# A nanobody against a Sphingobium HTH domain protein

An arginine in a loop of the target, an HTH cro/C1-type domain-containing protein from Sphingobium, met the starting nanobody through both packing and hydrogen bonds. A tryptophan and a tyrosine lay against it, and a serine bonded to its backbone. Beyond it, the site extended over helices of mixed charge. All structures and binding outcomes here came from computational prediction, and none was measured in an experiment.

Target sequence: MTRLVKSAADSDGVDDADDQELRACISFILEIIDGRKLTLRALSLACGINKSRLGRILHRNPLQRRAPQLTEIHRIFRALGISLIEASVNVEARLCEEPEHRPLFKLLARFYVDLPRSIMQAIKEIHGVDGSFFKEEWSQSLTAGVTKKMMDTVLSMLARRNSFMEL

Starting nanobody: QVQLVESGGGLVQPGGSLRLSCAASGFTFSLVEMNWYRQVPGQGLEWVTSITRGGSAYYADSVKGRFTVSRDNPKSTVSLQMNSLKPEDTGVYYCMALREYSGAKPHWGQGTQVTVSS

Backbone model:
């Protein structure tokens, strides 16, 4: 192998299994940047990391990409309007050995961000109710309900597909 | 088993053109950024180009304007069109995939020789 490959491994993390979460973070950030057509200059101003440093941690040559600090990752996500919950779910989706499930993880990430806000809004519409009415032990029942709703939607889609198929 | 197989190398005169191809298998090609590197005699490995999952292309300054990378996700291939070739473009060209999920490490092809004789 070449000097470049050895240097990247020595640089604390492009090829090290302990750094795979950081690589997934960077991959996710690059996808967002490309999709929003953001420049490094715009991101630098928004997150407070100088443009030269951003260029190194977001380098298009993967073998020259420098490892970010955790605080730098947080600043970038904050500047992109990505919550830590959403980031965590997307990183887990990228680490998944079954990449065909990534759309499901993107749905779950949005759901996890939106759900607390929706619940808090609904609570505001009910006189005399606050967070103390809610019990941690409901978690299993609520999970079952969400799962059932998701599966019912899928089964309904499959039933529509079958009803459109003619002999 | 990840496999990357480059083809299309050869001998060409300065100013000529070549088109390299890389056939990929053993992973979900459409979800992986693809890269071209070259090993220049007497020098280390040099990054040439990257193409993102969505088809955005990025180039080293030394090849910008002369090389064009493209991908064909249905055929699991990435191609490198090399125009206006120079003697300094001589080298072994490698296709590389860096998968972003569990166990991710660079996967390299065997390389294809490009020789630009002056």
């Amino acid at each position: 192998m070449t000097r470049l490959v050895k240097s990247a491994a020595d640089s604390d993390g492009v090829d090290d299994a302990d750094d795979q979460e950081l690589r997934a973070c960077i991959s996710f950030i690059l996808e967002i940047i490309d999709g929003r057509k953001l420049t490094l200059r715009a991101l630098s101003l928004a997150c407070g990391i100088n443009k030269s440093r951003l260029g190194r941690i977001l380098h298009r040559n993967p073998l020259q990409r420098r490892a970010p600090q955790l605080t730098e990752i947080h600043r970038i996500f904050r500047a992109l309007g990505i919550s830590l919950i959403e980031a965590s779910v997307n990183v887990e989706a990228r680490l998944c050995e079954e990449p065909e499930h990534r759309p499901l993880f993107k749905l779950l990430a949005r759901f996890y961000v939106d759900l607390p806000r929706s619940i808090m809004q609904a609570i505001k519409e009910i006189h005399g109710v606050d967070g103390s009415f809610f019990k941690e032990e409901w978690s299993q029942s609520l999970t079952a309900g969400v799962t059932k709703k998701m599966m019912d939607t899928v089964l309904s889609m499959l039933a529509r597909r079958n009803s459109f198929m003619e002999l | 088993q990840v496999q990357l197989v480059e083809s299309g190398g050869g001998l060409v005169q300065p100013g000529g053109s070549l088109r390299l191809s890389c056939a990929a298998s053993g992973f979900t090609f459409s979800l992986v950024e693809m890269n071209w590197y070259r090993q220049v005699p007497g020098q280390g490995l040099e990054w040439v180009t990257s193409i993102t999952r969505g088809g955005s292309a990025y180039y080293a300054d030394s090849v910008k304007g002369r090389f064009t990378v493209s991908r064909d996700n249905p055929k699991s291939t990435v191609s490198l069109q090399m125009n206006s070739l120079k003697p300094e473009d001589t080298g072994v060209y490698y296709c590389m995939a860096l998968r972003e999920y569990s166990g991710a490490k660079p996967h390299w092809g065997q390389g294809t020789q490009v020789t630009v004789s002056s």

Residues are numbered sequentially along each chain, not by an antibody scheme. Each candidate was made from and compared with the baseline, the best design so far, and its substitutions were kept only if it became the new baseline.

## CDR2 and CDR3 against the target's loops and helices

S50D, in CDR2, was predicted to diminish binding. Ser50 had hydrogen-bonded to the backbone of target Arg60, and with aspartate the nanobody could not be placed reliably. A carboxylate cannot donate a hydrogen bond as a hydroxyl can, which may have mattered more than the nearby positive charge.

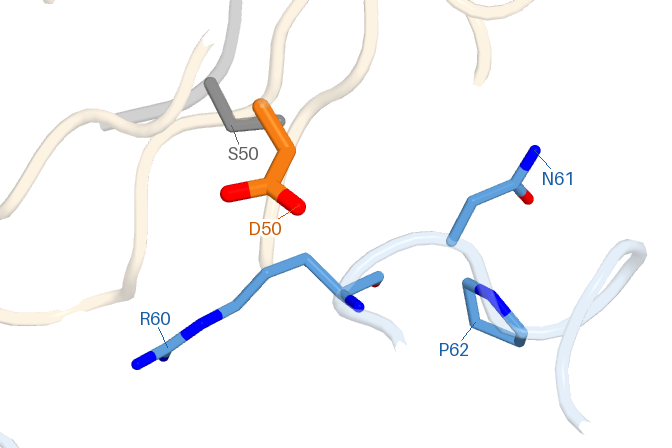
S50D beside target Arg60, Asn61 and Pro62, with the old side chain in gray, the new one in orange and target residues in blue. Only one of the repeated predictions is pictured each time, with dashes for its possible hydrogen bonds; the description keeps to bonds found in a majority of the models.

S102R, in CDR3, was predicted to boost binding greatly and entered the baseline. Ser102 had rested against target Glu97 and shared a backbone hydrogen bond with target Leu95. Arginine kept that bond, packed against Leu95 and formed salt bridges with target Glu21 and Glu92, while the backbone of binder Ala104 gained a bond to target Gln20. The long cationic side chain apparently reached an acidic patch that serine could not.

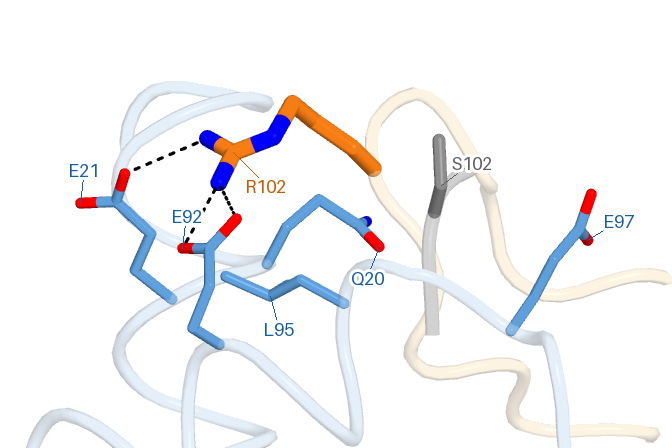
S102R with target Gln20, Glu21, Glu92, Leu95 and Glu97.

Together, R53S and S56G in CDR2 were predicted to diminish binding sharply. Arg53 had formed a salt bridge with target Glu31, despite lying near the target's Arg94 and Arg102, while Ser56 had only grazed target Asp34. No dependable complex emerged. Loss of the salt bridge was a plausible cause, but neither substitution was tested alone.

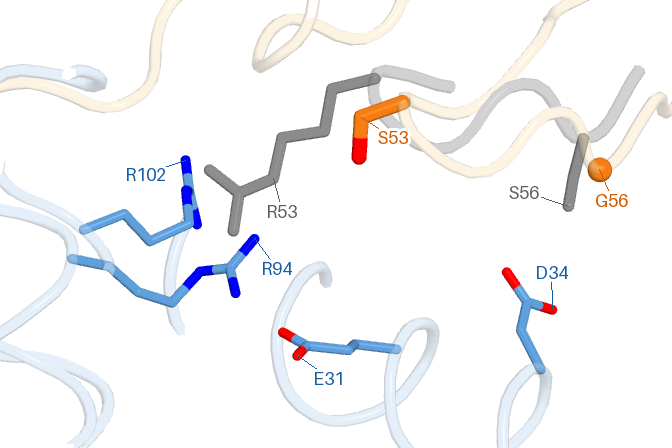
R53S and S56G with target Glu31, Asp34, Arg94 and Arg102.

## The CDRs along the charged face

For E33Y, in CDR1, the prediction was greatly diminished binding. Glu33 had made only glancing contact with target Arg60, Pro62 and Arg65, yet the tyrosine candidate found no convincing placement. There may have been too little room for a ring beside this loop.

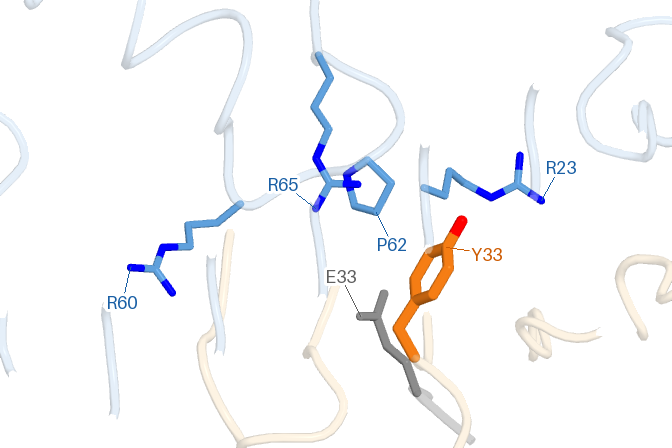
E33Y with target Arg23, Arg60, Pro62 and Arg65.

A candidate combining T52I in CDR2 with G103D in CDR3 was predicted to diminish binding severely. In the baseline, Thr52 had scarcely reached target Asp34, and Gly103 had only brushed target Gln20. The new complex was too uncertain to interpret, and these faint contacts did not explain the loss.

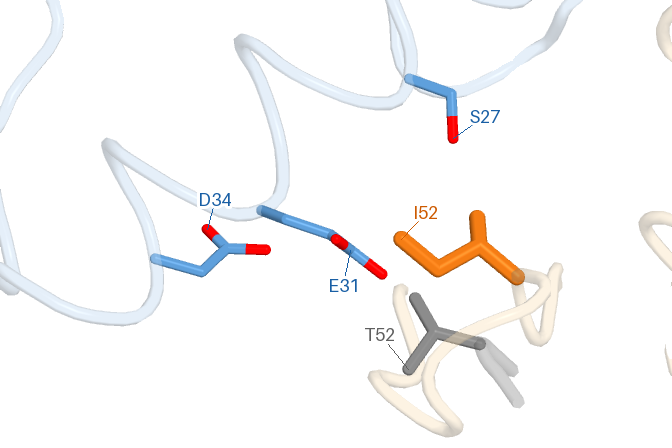
T52I with target Ser27, Glu31 and Asp34.

Pairing R53E with the CDR3 substitution R99Q greatly diminished predicted binding. The nanobody no longer had a trustworthy orientation. Its Arg99 had hardly touched target Arg23, whereas the change at position 53 replaced the partner of target Glu31 with a like charge. Repulsion there may have outweighed any attraction to the nearby target arginines, although R99Q could also have contributed.

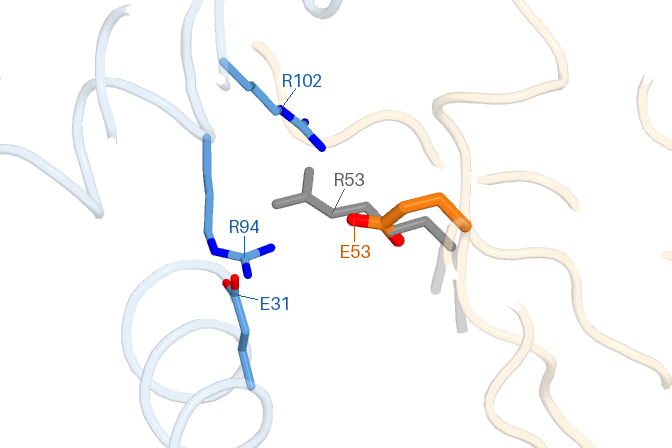
R53E with target Glu31, Arg94 and Arg102.

S56Y was predicted to boost binding, and this candidate became the baseline. Where serine had barely met target Asp34, tyrosine lay against it and hydrogen-bonded to its backbone. The added reach seemingly more than repaid the loss of packing between binder Leu98 and target Arg23.

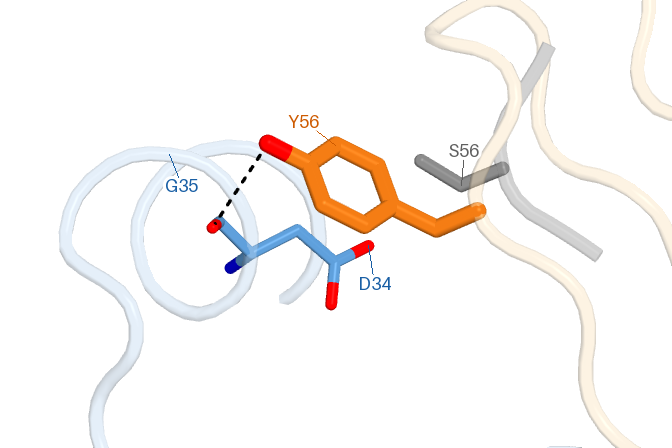
S56Y with target Asp34 and Gly35.

## CDR3 beside target Ser27 and Gln20

E100Y left predicted binding essentially unchanged and was not kept. The binder's Glu100 had made a hydrogen bond to target Ser27 and a salt bridge with target Arg94. Tyrosine instead packed against both, as well as target Arg23 and Ala24, in what looked like an even exchange of polar bonds for surface contact.

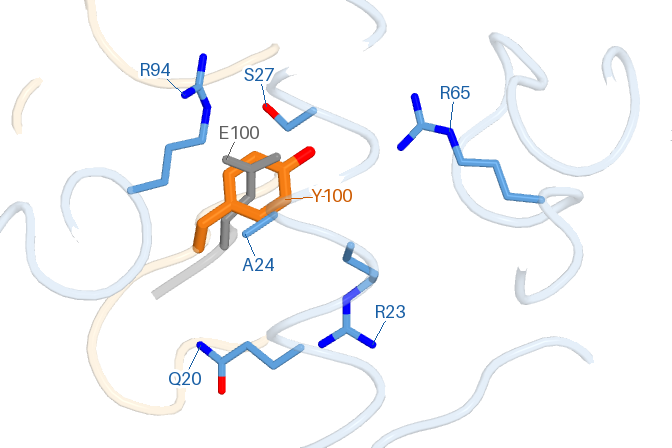
E100Y with target Arg23, Ala24, Ser27 and Arg94.

G103R was predicted to diminish binding. Arginine retained the backbone hydrogen bond that glycine made to target Gln20 in this baseline, but added no contact, and the binder's neighbouring Arg102 lost its backbone bond to target Leu95. Glycine's flexibility may have helped the loop settle against the target.

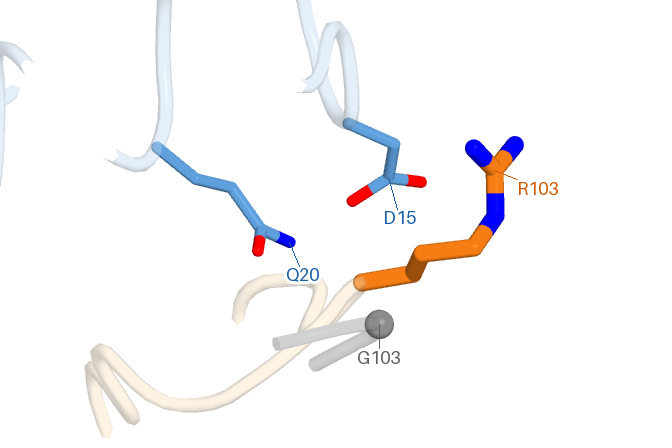
G103R with target Asp15 and Gln20.

## CDR2 beside target Asp34

Predicted binding diminished when R53N and Y58S were introduced together. Asn53 held no lasting contact in place of the salt bridge to target Glu31. Tyr58 had packed against and hydrogen-bonded to target Asp34 and Arg60, whereas serine kept only the packing with Arg60, which binder Tyr56 now also touched. Either substitution could have accounted for the decline.

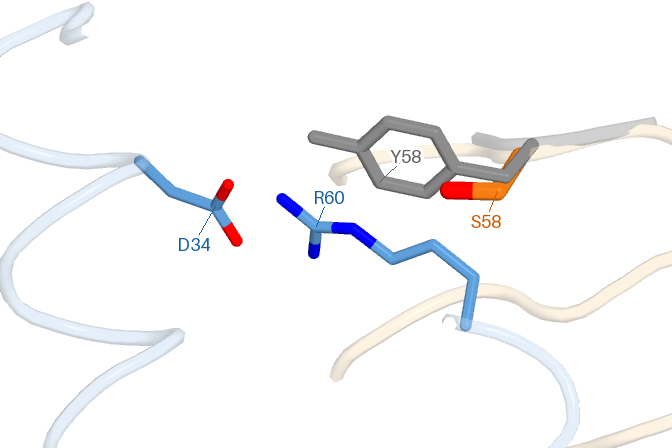
Y58S with target Asp34 and Arg60.

Y56R was predicted to diminish binding steeply. It removed the tyrosine that had lain against target Asp34 and bonded to its backbone, and no reliable arrangement resulted. Although arginine can pair with aspartate, this position seemed to favor a neutral ring over a complementary charge.

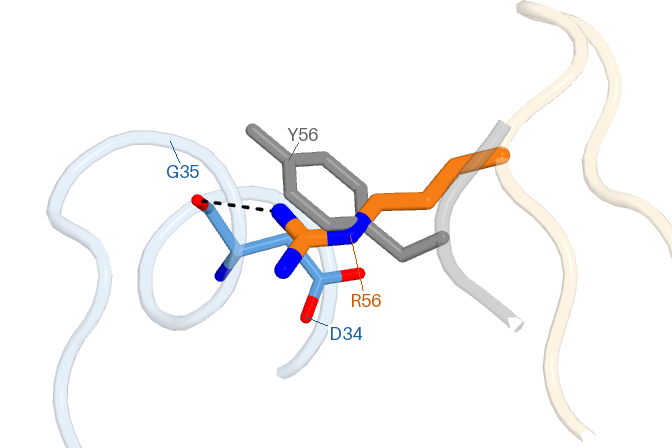
Y56R with target Asp34 and Gly35.

## CDR3 and CDR1 around target Arg94 to Pro99

With E100W, binding was predicted to diminish greatly. Tryptophan gave up the hydrogen bond to target Ser27 and the salt bridge with target Arg94, and merely leaned on Ser27. Added packing between binder Trp108 and target Met1 did not compensate. Unlike tyrosine, the larger ring apparently found too little contact to replace the polar bonds.

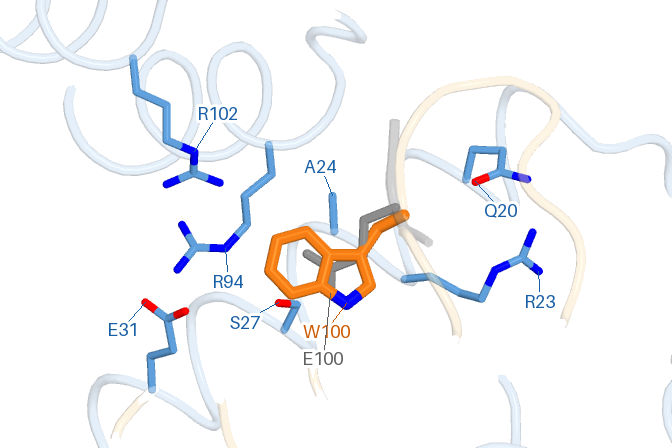
E100W with target Arg23, Ser27, Glu31 and Arg94.

T28Y in CDR1 and Y101S in CDR3 were jointly predicted to boost binding, and both passed into the baseline. Tyr28 rested on target Pro99, as threonine had. Ser101 kept the former tyrosine's contact with target Glu97 but not with Leu95. The contacts did not explain the gain, and neither substitution could be credited alone.

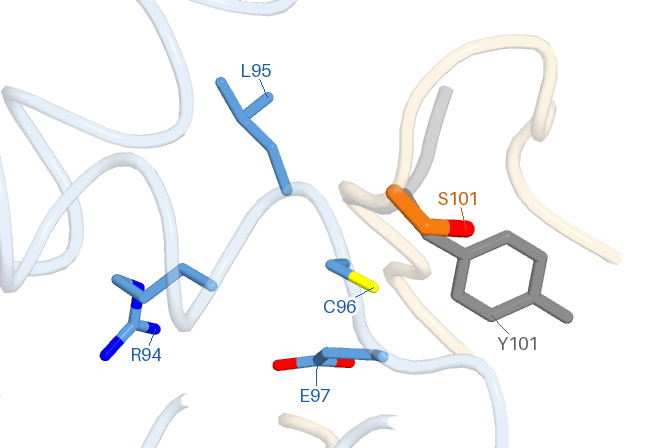
Y101S with target Arg94, Leu95, Cys96 and Glu97.

## The target's Arg60 loop

E33D made no appreciable difference to predicted binding, so the baseline stood. The shorter acid lost glutamate's faint contacts with target Arg60, Pro62 and Arg65. Elsewhere, binder Arg53 traded its salt bridge with target Glu31 for a hydrogen bond to target Ser27, and binder Met96 met target Leu63. Binder Leu98 lost its packing with target Pro62, and binder Gly103 its bond to target Gln20. These shifts appeared roughly to cancel.

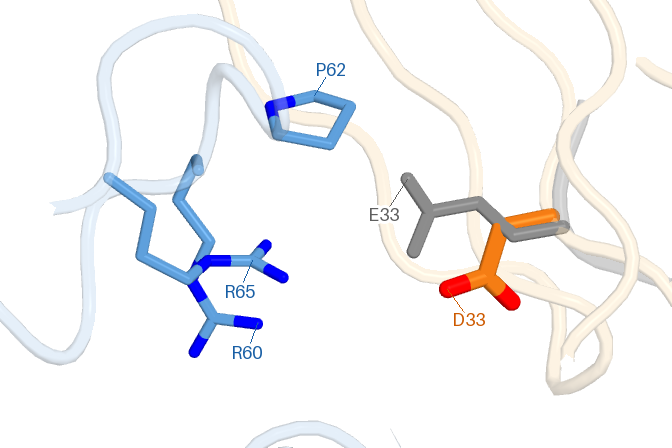
E33D with target Arg60, Pro62 and Arg65.

S50E was predicted to diminish binding. Glutamate formed a salt bridge with target Arg60, but serine's bond to that residue's backbone disappeared, as did the packing of binder Asn35 against target Pro62. Taken with S50D, this suggested that a small hydrogen-bond donor suited the position better than an acid of either length.

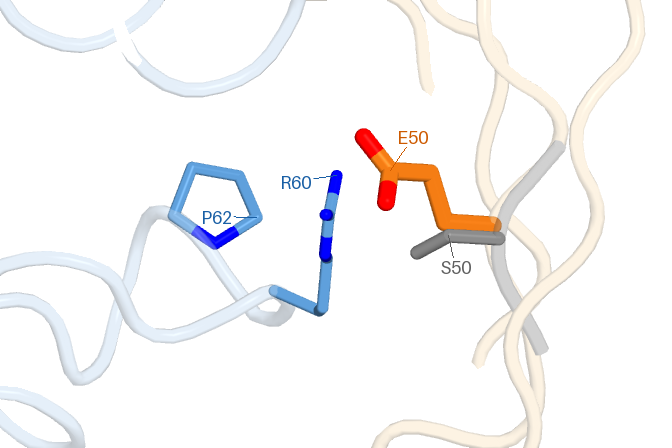
S50E with target Arg60 and Pro62.

## The glutamates of the target's helices

R102K was predicted to diminish binding sharply. Lysine only skimmed target Gln20 and Leu95, losing arginine's salt bridges with target Glu21 and Glu92 and its backbone bond to Leu95. Binder Glu33 gained a salt bridge with target Arg65 and binder Met96 met target Leu63, while binder Leu98 left target Pro62. Positive charge alone was evidently insufficient, perhaps because arginine's broad guanidinium group can span carboxylates that lysine's compact amine cannot.

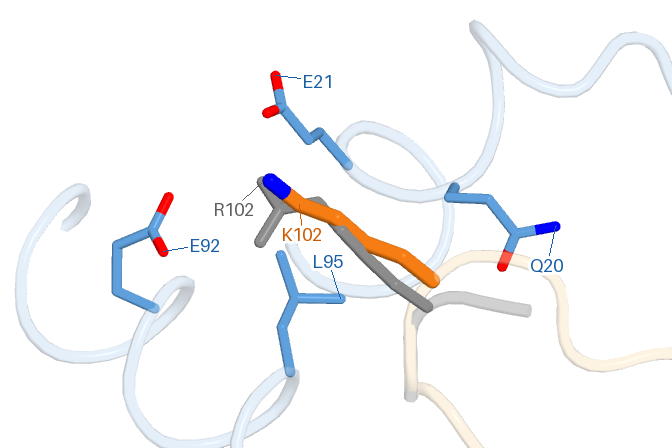
R102K with target Gln20, Glu21, Glu92 and Leu95.

The combination of Y28F and R53Y greatly diminished predicted binding. Phe28 still lay on target Pro99 and also reached the target's Glu100, while Tyr53 made a hydrogen bond to target Glu31 in place of the salt bridge. Every candidate lacking Arg53 had fared worse, which pointed to that residue, though each had carried another substitution.

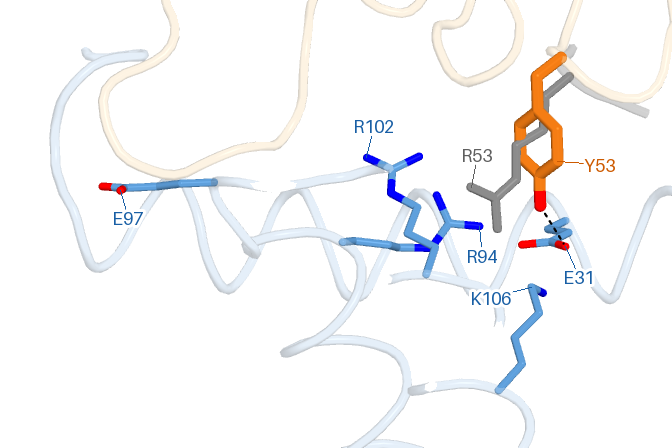
R53Y with target Glu31, Arg94, Glu97, Arg102 and Lys106.

## The interface as a whole

The best design carried T28Y, S56Y, Y101S and S102R, which together were predicted to boost binding greatly over the start. Its interface was modelled with moderate confidence.

Final nanobody: QVQLVESGGGLVQPGGSLRLSCAASGFYFSLVEMNWYRQVPGQGLEWVTSITRGGYAYYADSVKGRFTVSRDNPKSTVSLQMNSLKPEDTGVYYCMALRESRGAKPHWGQGTQVTVSS

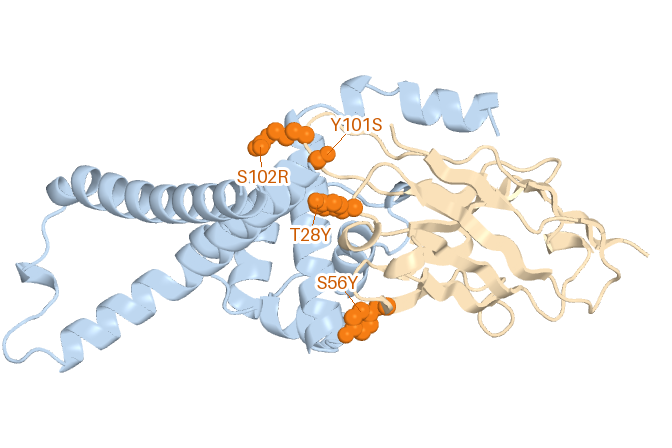
The whole final complex, with the target in pale blue, the binder in pale orange and side chains that differ from the start as orange spheres.

Most clearly, the predictions favored arginine at binder position 102, bridging target Glu21 and Glu92 while its backbone bonded to target Leu95. Beside it they favored glycine at 103 and accepted glutamate or tyrosine at 100. In CDR2 they favored serine at 50 and tyrosine at 56, each bonding to target backbone. Support for the binder's Arg53 and Tyr58, and for Tyr28 with Ser101, came only from paired substitutions. Framework Tyr37, Trp47 and Trp108 covered the target's Arg60 loop and N terminus, but were never varied.

The predictions disfavored acids at binder position 50, tyrosine at 33, tryptophan at 100, lysine at 102, and arginine at 56 or 103. On this highly charged surface, an opposite charge seemed to help only when the side chain's shape also fitted and existing hydrogen bonds to the target's backbone survived.